# A two-helix minibinder against the copper chaperone PCu(A)C

A lone histidine, the only one in the target sequence, lay on a β-strand at the binding site of this copper chaperone, PCu(A)C from Geodermatophilaceae. Around it stretched a surface of strands and loops that mixed small hydrophobic side chains with amides and charges.

Target: MTRSLLALPLAALVLTGCAGSGDLGQTAAEEAPGGETSAQVEVSKDVTVLRASIADASDGALDAGDDAVLRLDVQNAGPDDDTLQTVSGTGFGAVDAGPWTVPAEGVLHLGLDGTAAVVLPDTERPVAVGDEVEVTFVFDRSGEVTVTVPVTG

Starting binder, 79 residues: SDALERELNRSYWNLYDAYARNFAQHDMQQAQAQQQGQQAQQLSPEQKELKRQLFKKMKIINEALFDIRQEKKAKKAQQ

This is the structural model for those sequences.
């Protein structure tokens, strides 16, 4: 009778609750509506595409024939370098950029101020803020992934 | 399993935000310096250790998320 089953599995609660004490990481990233799940895609156990977005929609839209600027990070948590060989956007022309080295235990940053631009040229159809673009990334070691990338303006 | 996936995803983003706040500028300076044939400033030993610890934690979470998502695909294929 005296043995209470006080099994509290709350010890598995990681540091997610500490978000109120020091979570101010907004300086280098744009807010994306509902974009966290679509902006983090594991290509492999080691390589992850992060924060992919299209933000160069001047005046809030891209007309047919316009170019879009793709922003993303690629985290490589593995011990070996990888290479991002090609990037292609559905409904866009050929991307004339890359390949890029994704450093072992590092992050490749693309399309931000001070980094190389990744341009998806000559959109076939108008694209507006709030739309999504399918972008395919091909890595030498990690394989191919298609990501649904938001247009954020 | 969906709740666990959401909590792991949130934890990953908290860690990546901490990484980016501390190291994104250095990463970009390093890439720019390499493009110009220069060397970026080195991180301090304390910064190198923090970077290593953040990567280690993010890697563990990424592996768990990858496994969860692969299990979901395998179960869907069996149904």
């Amino acid at each position: 009778m005296t043995r209470s089953l006080l099994a509290l599995p709350l010890a598995a609660l990681v540091l997610t609750g500490c978000a109120g004490s020091g979570d101010l990481g907004q300086t280098a990233a744009e807010e994306a509506p509902g974009g966290e799940t679509s902006a983090q895609v594991e290509v492999s156990k080691d390589v992850t595409v992060l924060r992919a977005s299209i933000a160069d929609a001047s005046d809030g839209a891209l007309d047919a024939g316009d170019d879009a600027v793709l922003r993303l990070d690629v985290q490589n948590a593995g011990p070996d370098d990888d290479t991002l060989q090609t990037v292609s956007g559905t409904g866009f022309g050929a991307v004339d950029a890359g390949p890029w080295t994704v450093p072992a235990e590092g992050v490749l940053h693309l399309g931000l101020d001070g980094t190389a631009a990744v341009v998806l040229p000559d959109t076939e159809r108008p694209v507006a803020v709030g739309d999504e673009v399918e972008v395919t990334f091909v890595f030498d070691r990690s394989g191919e992934v298609t990501v649904t990338v938001p247009v954020t303006g | 399993s969906d709740a666990l996936e959401r909590e792991l995803n949130r934890s990953y983003w908290n860690l990546y935000d901490a990484y980016a706040r501390n190291f994104a500028q250095h990463d970009m300076q390093q890439a720019q310096a390499q493009q110009q044939g220069q060397q970026a400033q080195q991180l301090s030993p304390e910064q190198k250790e923090l970077k290593r610890q953040l990567f280690k934690k993010m890697k563990i979470i990424n592996e768990a998320l990858f496994d969860i998502r692969q299990e979901k695909k395998a179960k869907k294929a069996q149904q």

All structures and outcomes here were computed, so they describe predicted binding and not measurements.

At the start, the binder's first helix reached the target's Leu50, Asp73 and His109, while its second ran past the target's Gln75, Thr48 and Lys45. Each trial made one mutation in the incumbent, the best design up to that point.

## 1. Ser11 to Ile

Binder Ser11, in the first helix, only grazed the target's Val14. Replacing it with isoleucine was predicted to be neutral, and the starting design remained the incumbent. The binder moved, but Ile11 found no lasting partner, so its added hydrophobic surface probably went unused.

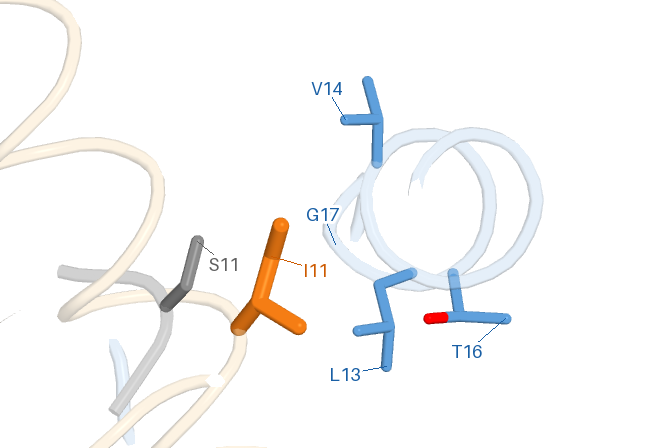
Ser11 to Ile near target Leu13, Val14 and Thr16, with the old side chain gray, the new one orange and target residues blue. Here and below, any dashes link polar atoms that lie close in one sampled model; the description keeps to bonds found in a majority of the models.

## 2. Lys59 to Ile

In the second helix, binder Lys59 formed a salt bridge with the target's Asp46 and lay against Ala77. Isoleucine here left computed binding about level and was not kept. It retained target Ala77 and reached Gln75, perhaps making up in packing for the lost charge pair.

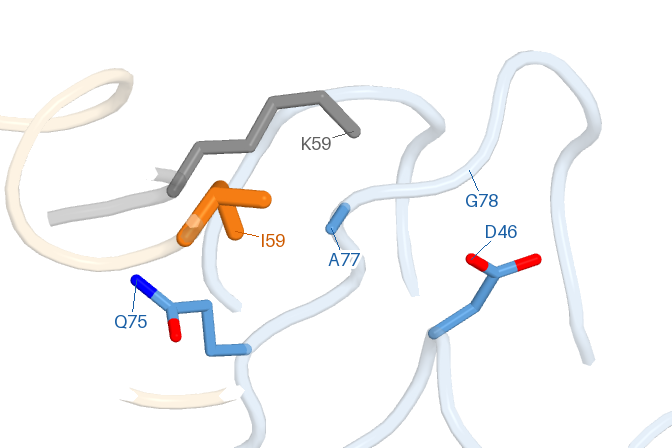
Lys59 to Ile beside target Asp46, Gln75 and Ala77.

## 3. Asp27 to Pro

Binder Asp27, in the first helix, rested against the target's His109 and hydrogen-bonded to it. Proline was predicted to be severely deleterious, and the variant could not be placed reliably on the target. Proline lacks both the carboxylate and the backbone NH that a helix uses, and either loss could have been responsible.

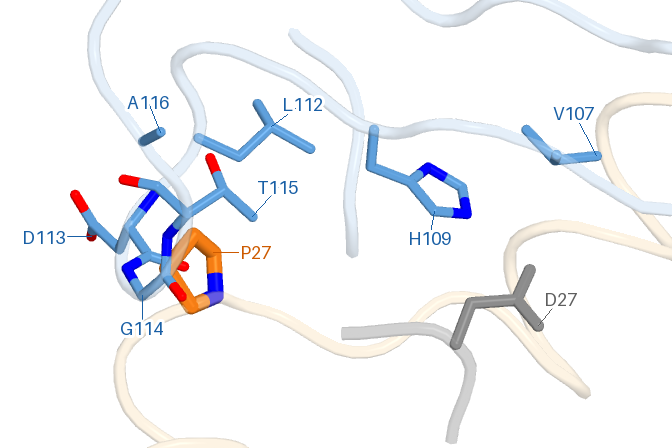
Asp27 to Pro, laid onto the earlier design's pose near target His109, Leu112 and Thr115.

## 4. Asp67 to Thr

Binder Asp67, late in the second helix, formed a salt bridge with the target's Lys45. Its mutation to threonine was predicted to be harmless, though not helpful, and was set aside. Thr67 held no regular contact, while binder Trp13 gained one with target Leu50. The bridge seemed dispensable, as ion pairs exposed to water often are.

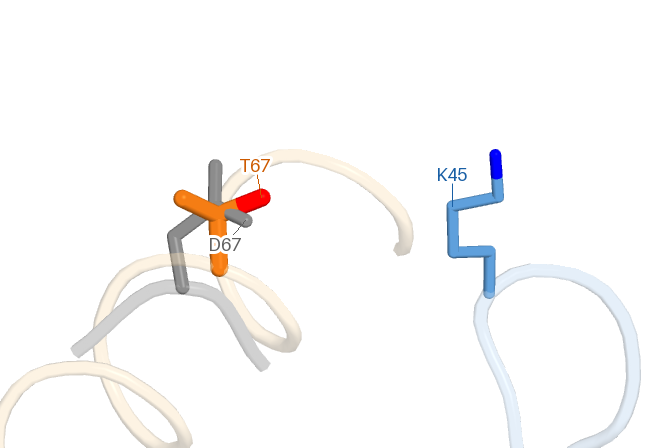
Asp67 to Thr beside target Lys45.

## 5. Asn62 to Leu

Binder Asn62, in the second helix, hydrogen-bonded to the target's Thr48. With leucine, the modelled interface improved greatly, and this variant became the incumbent.

Leu62 nestled against target Thr48 and Gln40. As the binder resettled, its Asn9 and Phe66 also engaged Gln40, and its Trp13 met target Leu50, although its Tyr16 left target Arg51. Threonine and glutamine offer carbon surfaces as well as polar groups, and covering these probably repaid the lost hydrogen bond.

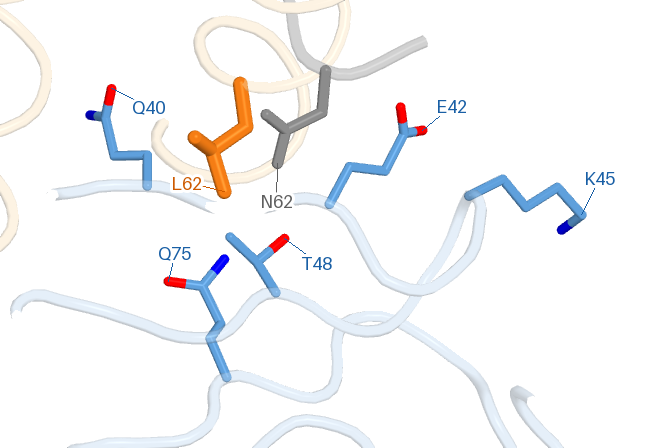
Asn62 to Leu among target Gln40, Glu42 and Thr48.

## 6. Met58 to Gln

One turn earlier, binder Met58 lightly brushed the target's Gln75. The glutamine variant was predicted to bind far worse. Gln58 did hydrogen-bond to Gln75, but binder Leu62 lost target Gln40, and binder Trp13 lost target Ala39 and Leu50. The new bond apparently could not compensate for the disturbed packing.

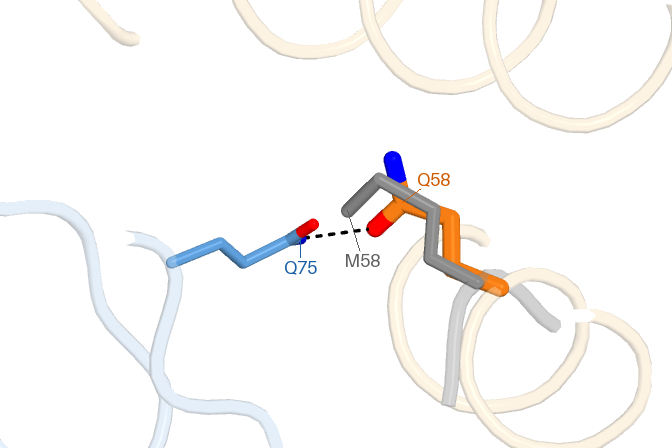
Met58 to Gln beside target Gln75, with the old binder laid onto the new pose.

## 7. Tyr16 to Asn

Binder Tyr16, in the first helix, set its ring against the target's Leu50 and hydrogen-bonded to Asp73. Computed binding went down with asparagine. Asn16 bonded to target Asp73 and His109 but no longer covered Leu50, and binder Asp27 lost its bond to His109. Polar contacts alone seemed a poor substitute for the ring.

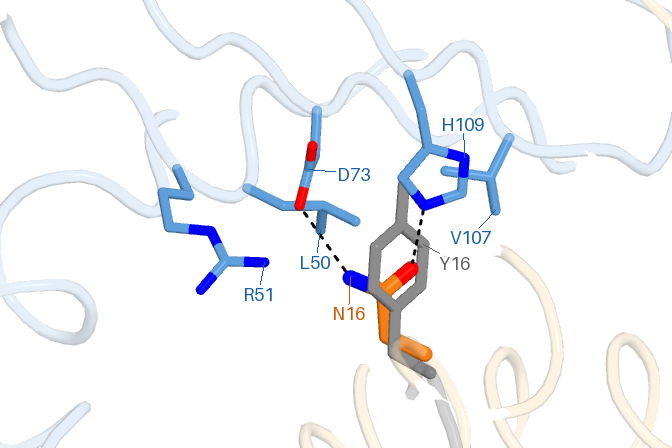
Tyr16 to Asn near target Leu50, Asp73 and His109, with the old binder laid onto the new pose.

## 8. Tyr12 to Ser

Binder Tyr12 also leaned on the target's Leu50, and it hydrogen-bonded to Gln75. Serine was predicted to be harmful. Ser12 bonded to target Gln40 instead, while binder Asn9 and Phe66 lost that residue and binder Trp13 slipped off Leu50. The tyrosine had probably helped to organize a cluster of large side chains.

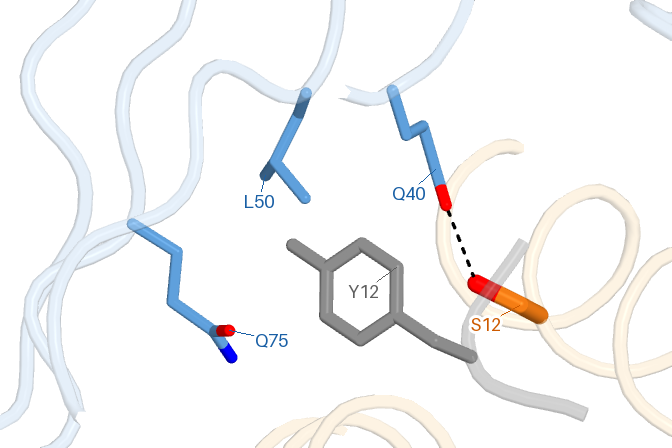
Tyr12 to Ser among target Gln40, Leu50 and Gln75.

## 9. Ala24 to Ser

Binder Ala24, in the first helix, just reached the target's His109 and Leu112. On its mutation to serine, the modelled interface deteriorated sharply. Ser24 still skimmed His109, but binder Leu62 and Phe66 both lost target Thr48, and Phe66 also lost Gln40. A polar group may have been unwelcome here, though local contacts did not explain so large an effect.

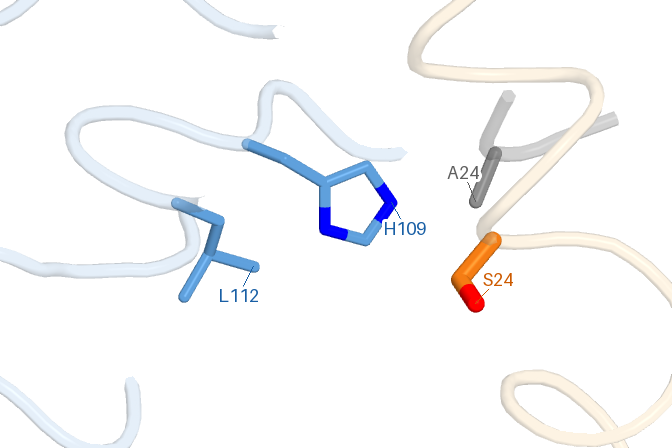
Ala24 to Ser beside target His109 and Leu112.

## 10. Arg6 to Gly

Near the start of the first helix, binder Arg6 had no stable contact with the target. Glycine was predicted to be neutral and was not adopted. It made no contact either, and binder Met28 parted from target Thr115. This position seemed to contribute little to recognition.

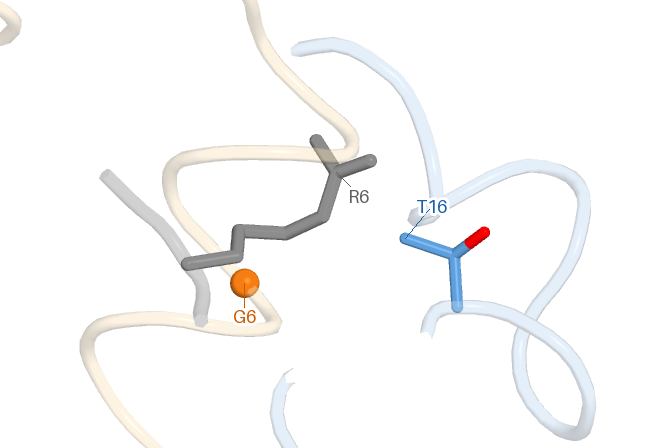
Arg6 to Gly near target Thr16.

## 11. Ala20 to Leu

Binder Ala20, one turn beyond Tyr16, made no consistent contact with the target. Leucine was predicted to be beneficial, and the new incumbent carried both Leu20 and Leu62.

Leu20 lightly touched target Arg51 and His109, perhaps occupying spare room. Binder Lys51 gained a hydrogen bond to the backbone of target Glu105. However, binder Phe66 left target Thr48, and binder Lys59 drew near the like charge of target Lys45, so the source of the gain was uncertain.

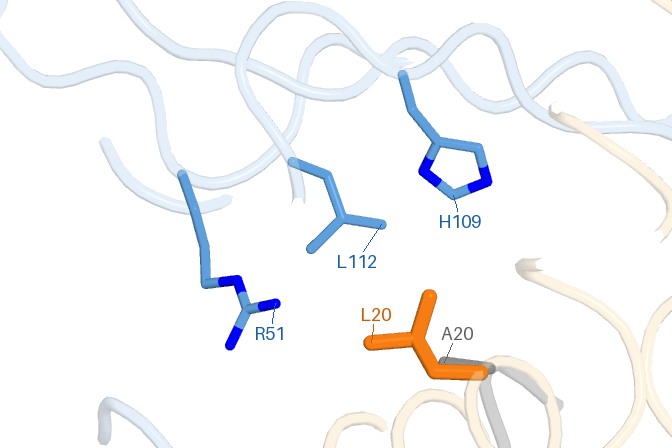
Ala20 to Leu near target Arg51, His109 and Leu112, with the old binder laid onto the new pose.

## 12. Ala18 to Val

Binder Ala18, also in the first helix, did not engage the target. With valine, computed binding fell steeply. Val18 stayed clear of the target too, yet binder Tyr12 lost target Gln40 and binder Trp13 lost target Ala39. Valine's β-branch suits a helix poorly and may have disturbed the scaffold.

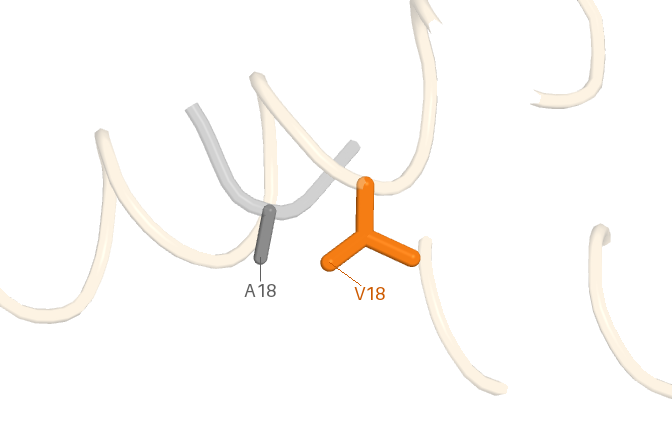
Ala18 to Val, with no target residue close enough to be drawn.

## 13. Asp17 to Arg

Neighbouring binder Asp17 had no regular partner on the target. Arginine was predicted to be strongly deleterious. Arg17 scarcely reached target Thr27, while binder Asp27 lost its hold on target His109. The reversed charge or added bulk may have displaced the helix, but the contacts did not establish a cause.

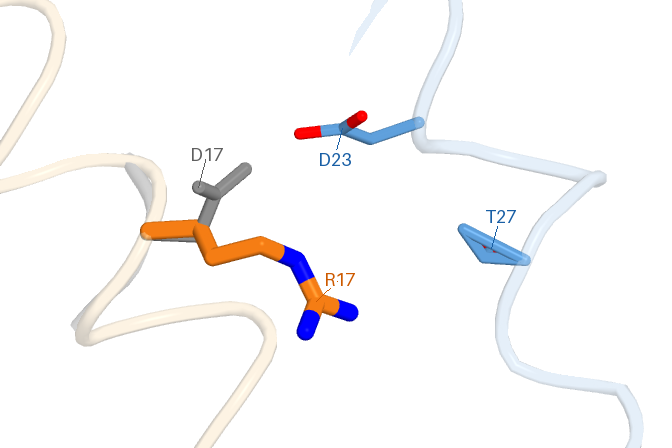
Asp17 to Arg near target Asp23 and Thr27, with the old binder laid onto the new pose.

## 14. Ala24 to Gln

In the incumbent, binder Ala24 still grazed the target's His109 and Leu112. The glutamine variant was predicted to bind much worse. Gln24 pressed against His109, but binder Phe66 lost target Gln40, as it had with serine. Both substitutions added size and polarity, suggesting a preference for a small nonpolar residue.

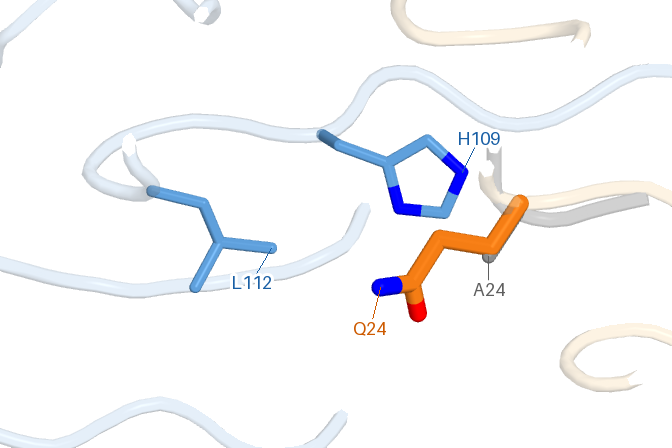
Ala24 to Gln beside target His109 and Leu112, with the old binder laid onto the new pose.

## 15. Leu8 to Glu

Binder Leu8, early in the first helix, made no persistent target contact. The modelled interface deteriorated markedly with glutamate. Glu8 found no partner, binder Leu62 left target Gln40, and binder Lys51 lost its bond to target Glu105. Leu8 may have helped hold the helices together, although the target contacts could not show this.

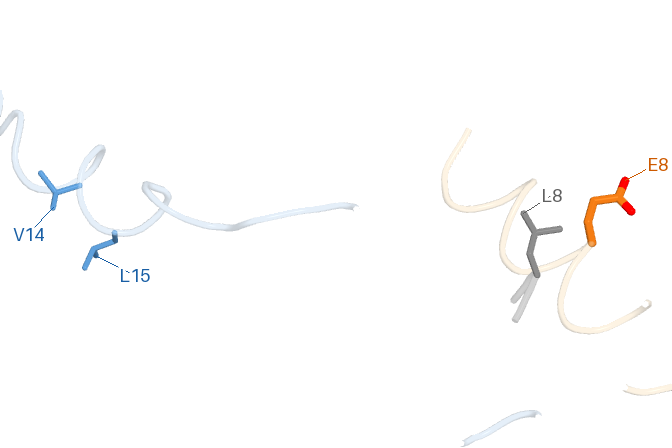
Leu8 to Glu near target Val14 and Leu15.

## 16. Tyr16 to Lys

Binder Tyr16 lay against the target's Leu50 and Asp73, hydrogen-bonding to the latter. Lysine was predicted to be very harmful, and no dependable binding arrangement emerged. Although it could in principle pair with Asp73, lysine, like asparagine, lacked the ring that probably made tyrosine fit.

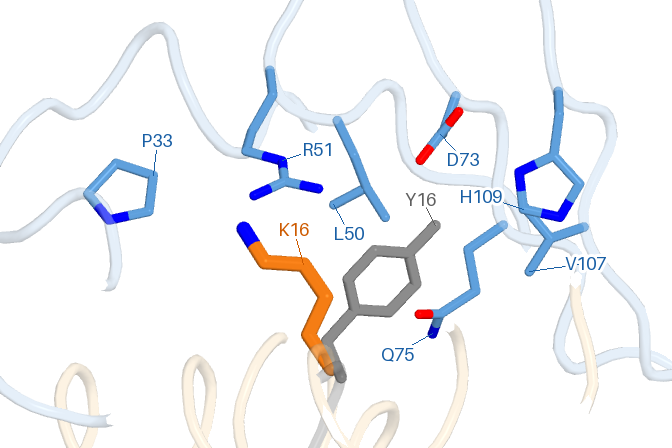
Tyr16 to Lys, laid onto the earlier design's pose near target Leu50, Arg51 and Asp73.

## What the target wanted from a binder

The best design, from trial 11, combined Asn62 to Leu with Ala20 to Leu. It was predicted to bind far better than the starting design, with a confidently modelled interface.

Final binder: SDALERELNRSYWNLYDAYLRNFAQHDMQQAQAQQQGQQAQQLSPEQKELKRQLFKKMKIILEALFDIRQEKKAKKAQQ

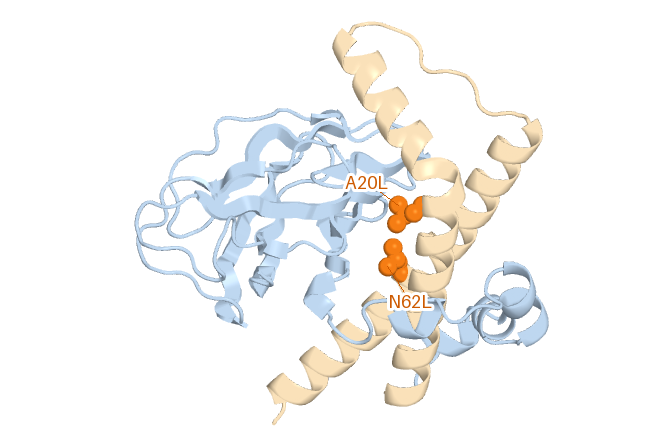
The final complex, with the target pale blue, the binder pale orange and the side chains of Leu20 and Leu62 as orange spheres.

The predictions favored a nonpolar side chain at binder position 62, against target Gln40 and Thr48, and leucine at 20, near target Arg51 and His109. They favored tyrosines at binder positions 12 and 16, which covered target Leu50 while hydrogen-bonding to Gln75 and Asp73, respectively. Around target His109, they preferred binder Asp27 to proline, and Ala24 to larger polar residues. Binder Trp13, Phe55 and Phe66 supplied further aromatic packing but were never varied.

Binder positions 6 and 11 tolerated the changes tried, and either salt bridge at 59 or 67 could be given up at little predicted cost. The predictions disfavored trading hydrophobic side chains for hydrogen bonds at binder positions 12, 16 and 58. They also argued against Glu8, Arg17 and Val18 in the binder, where the original residues seemed to matter despite having no lasting contact with the target.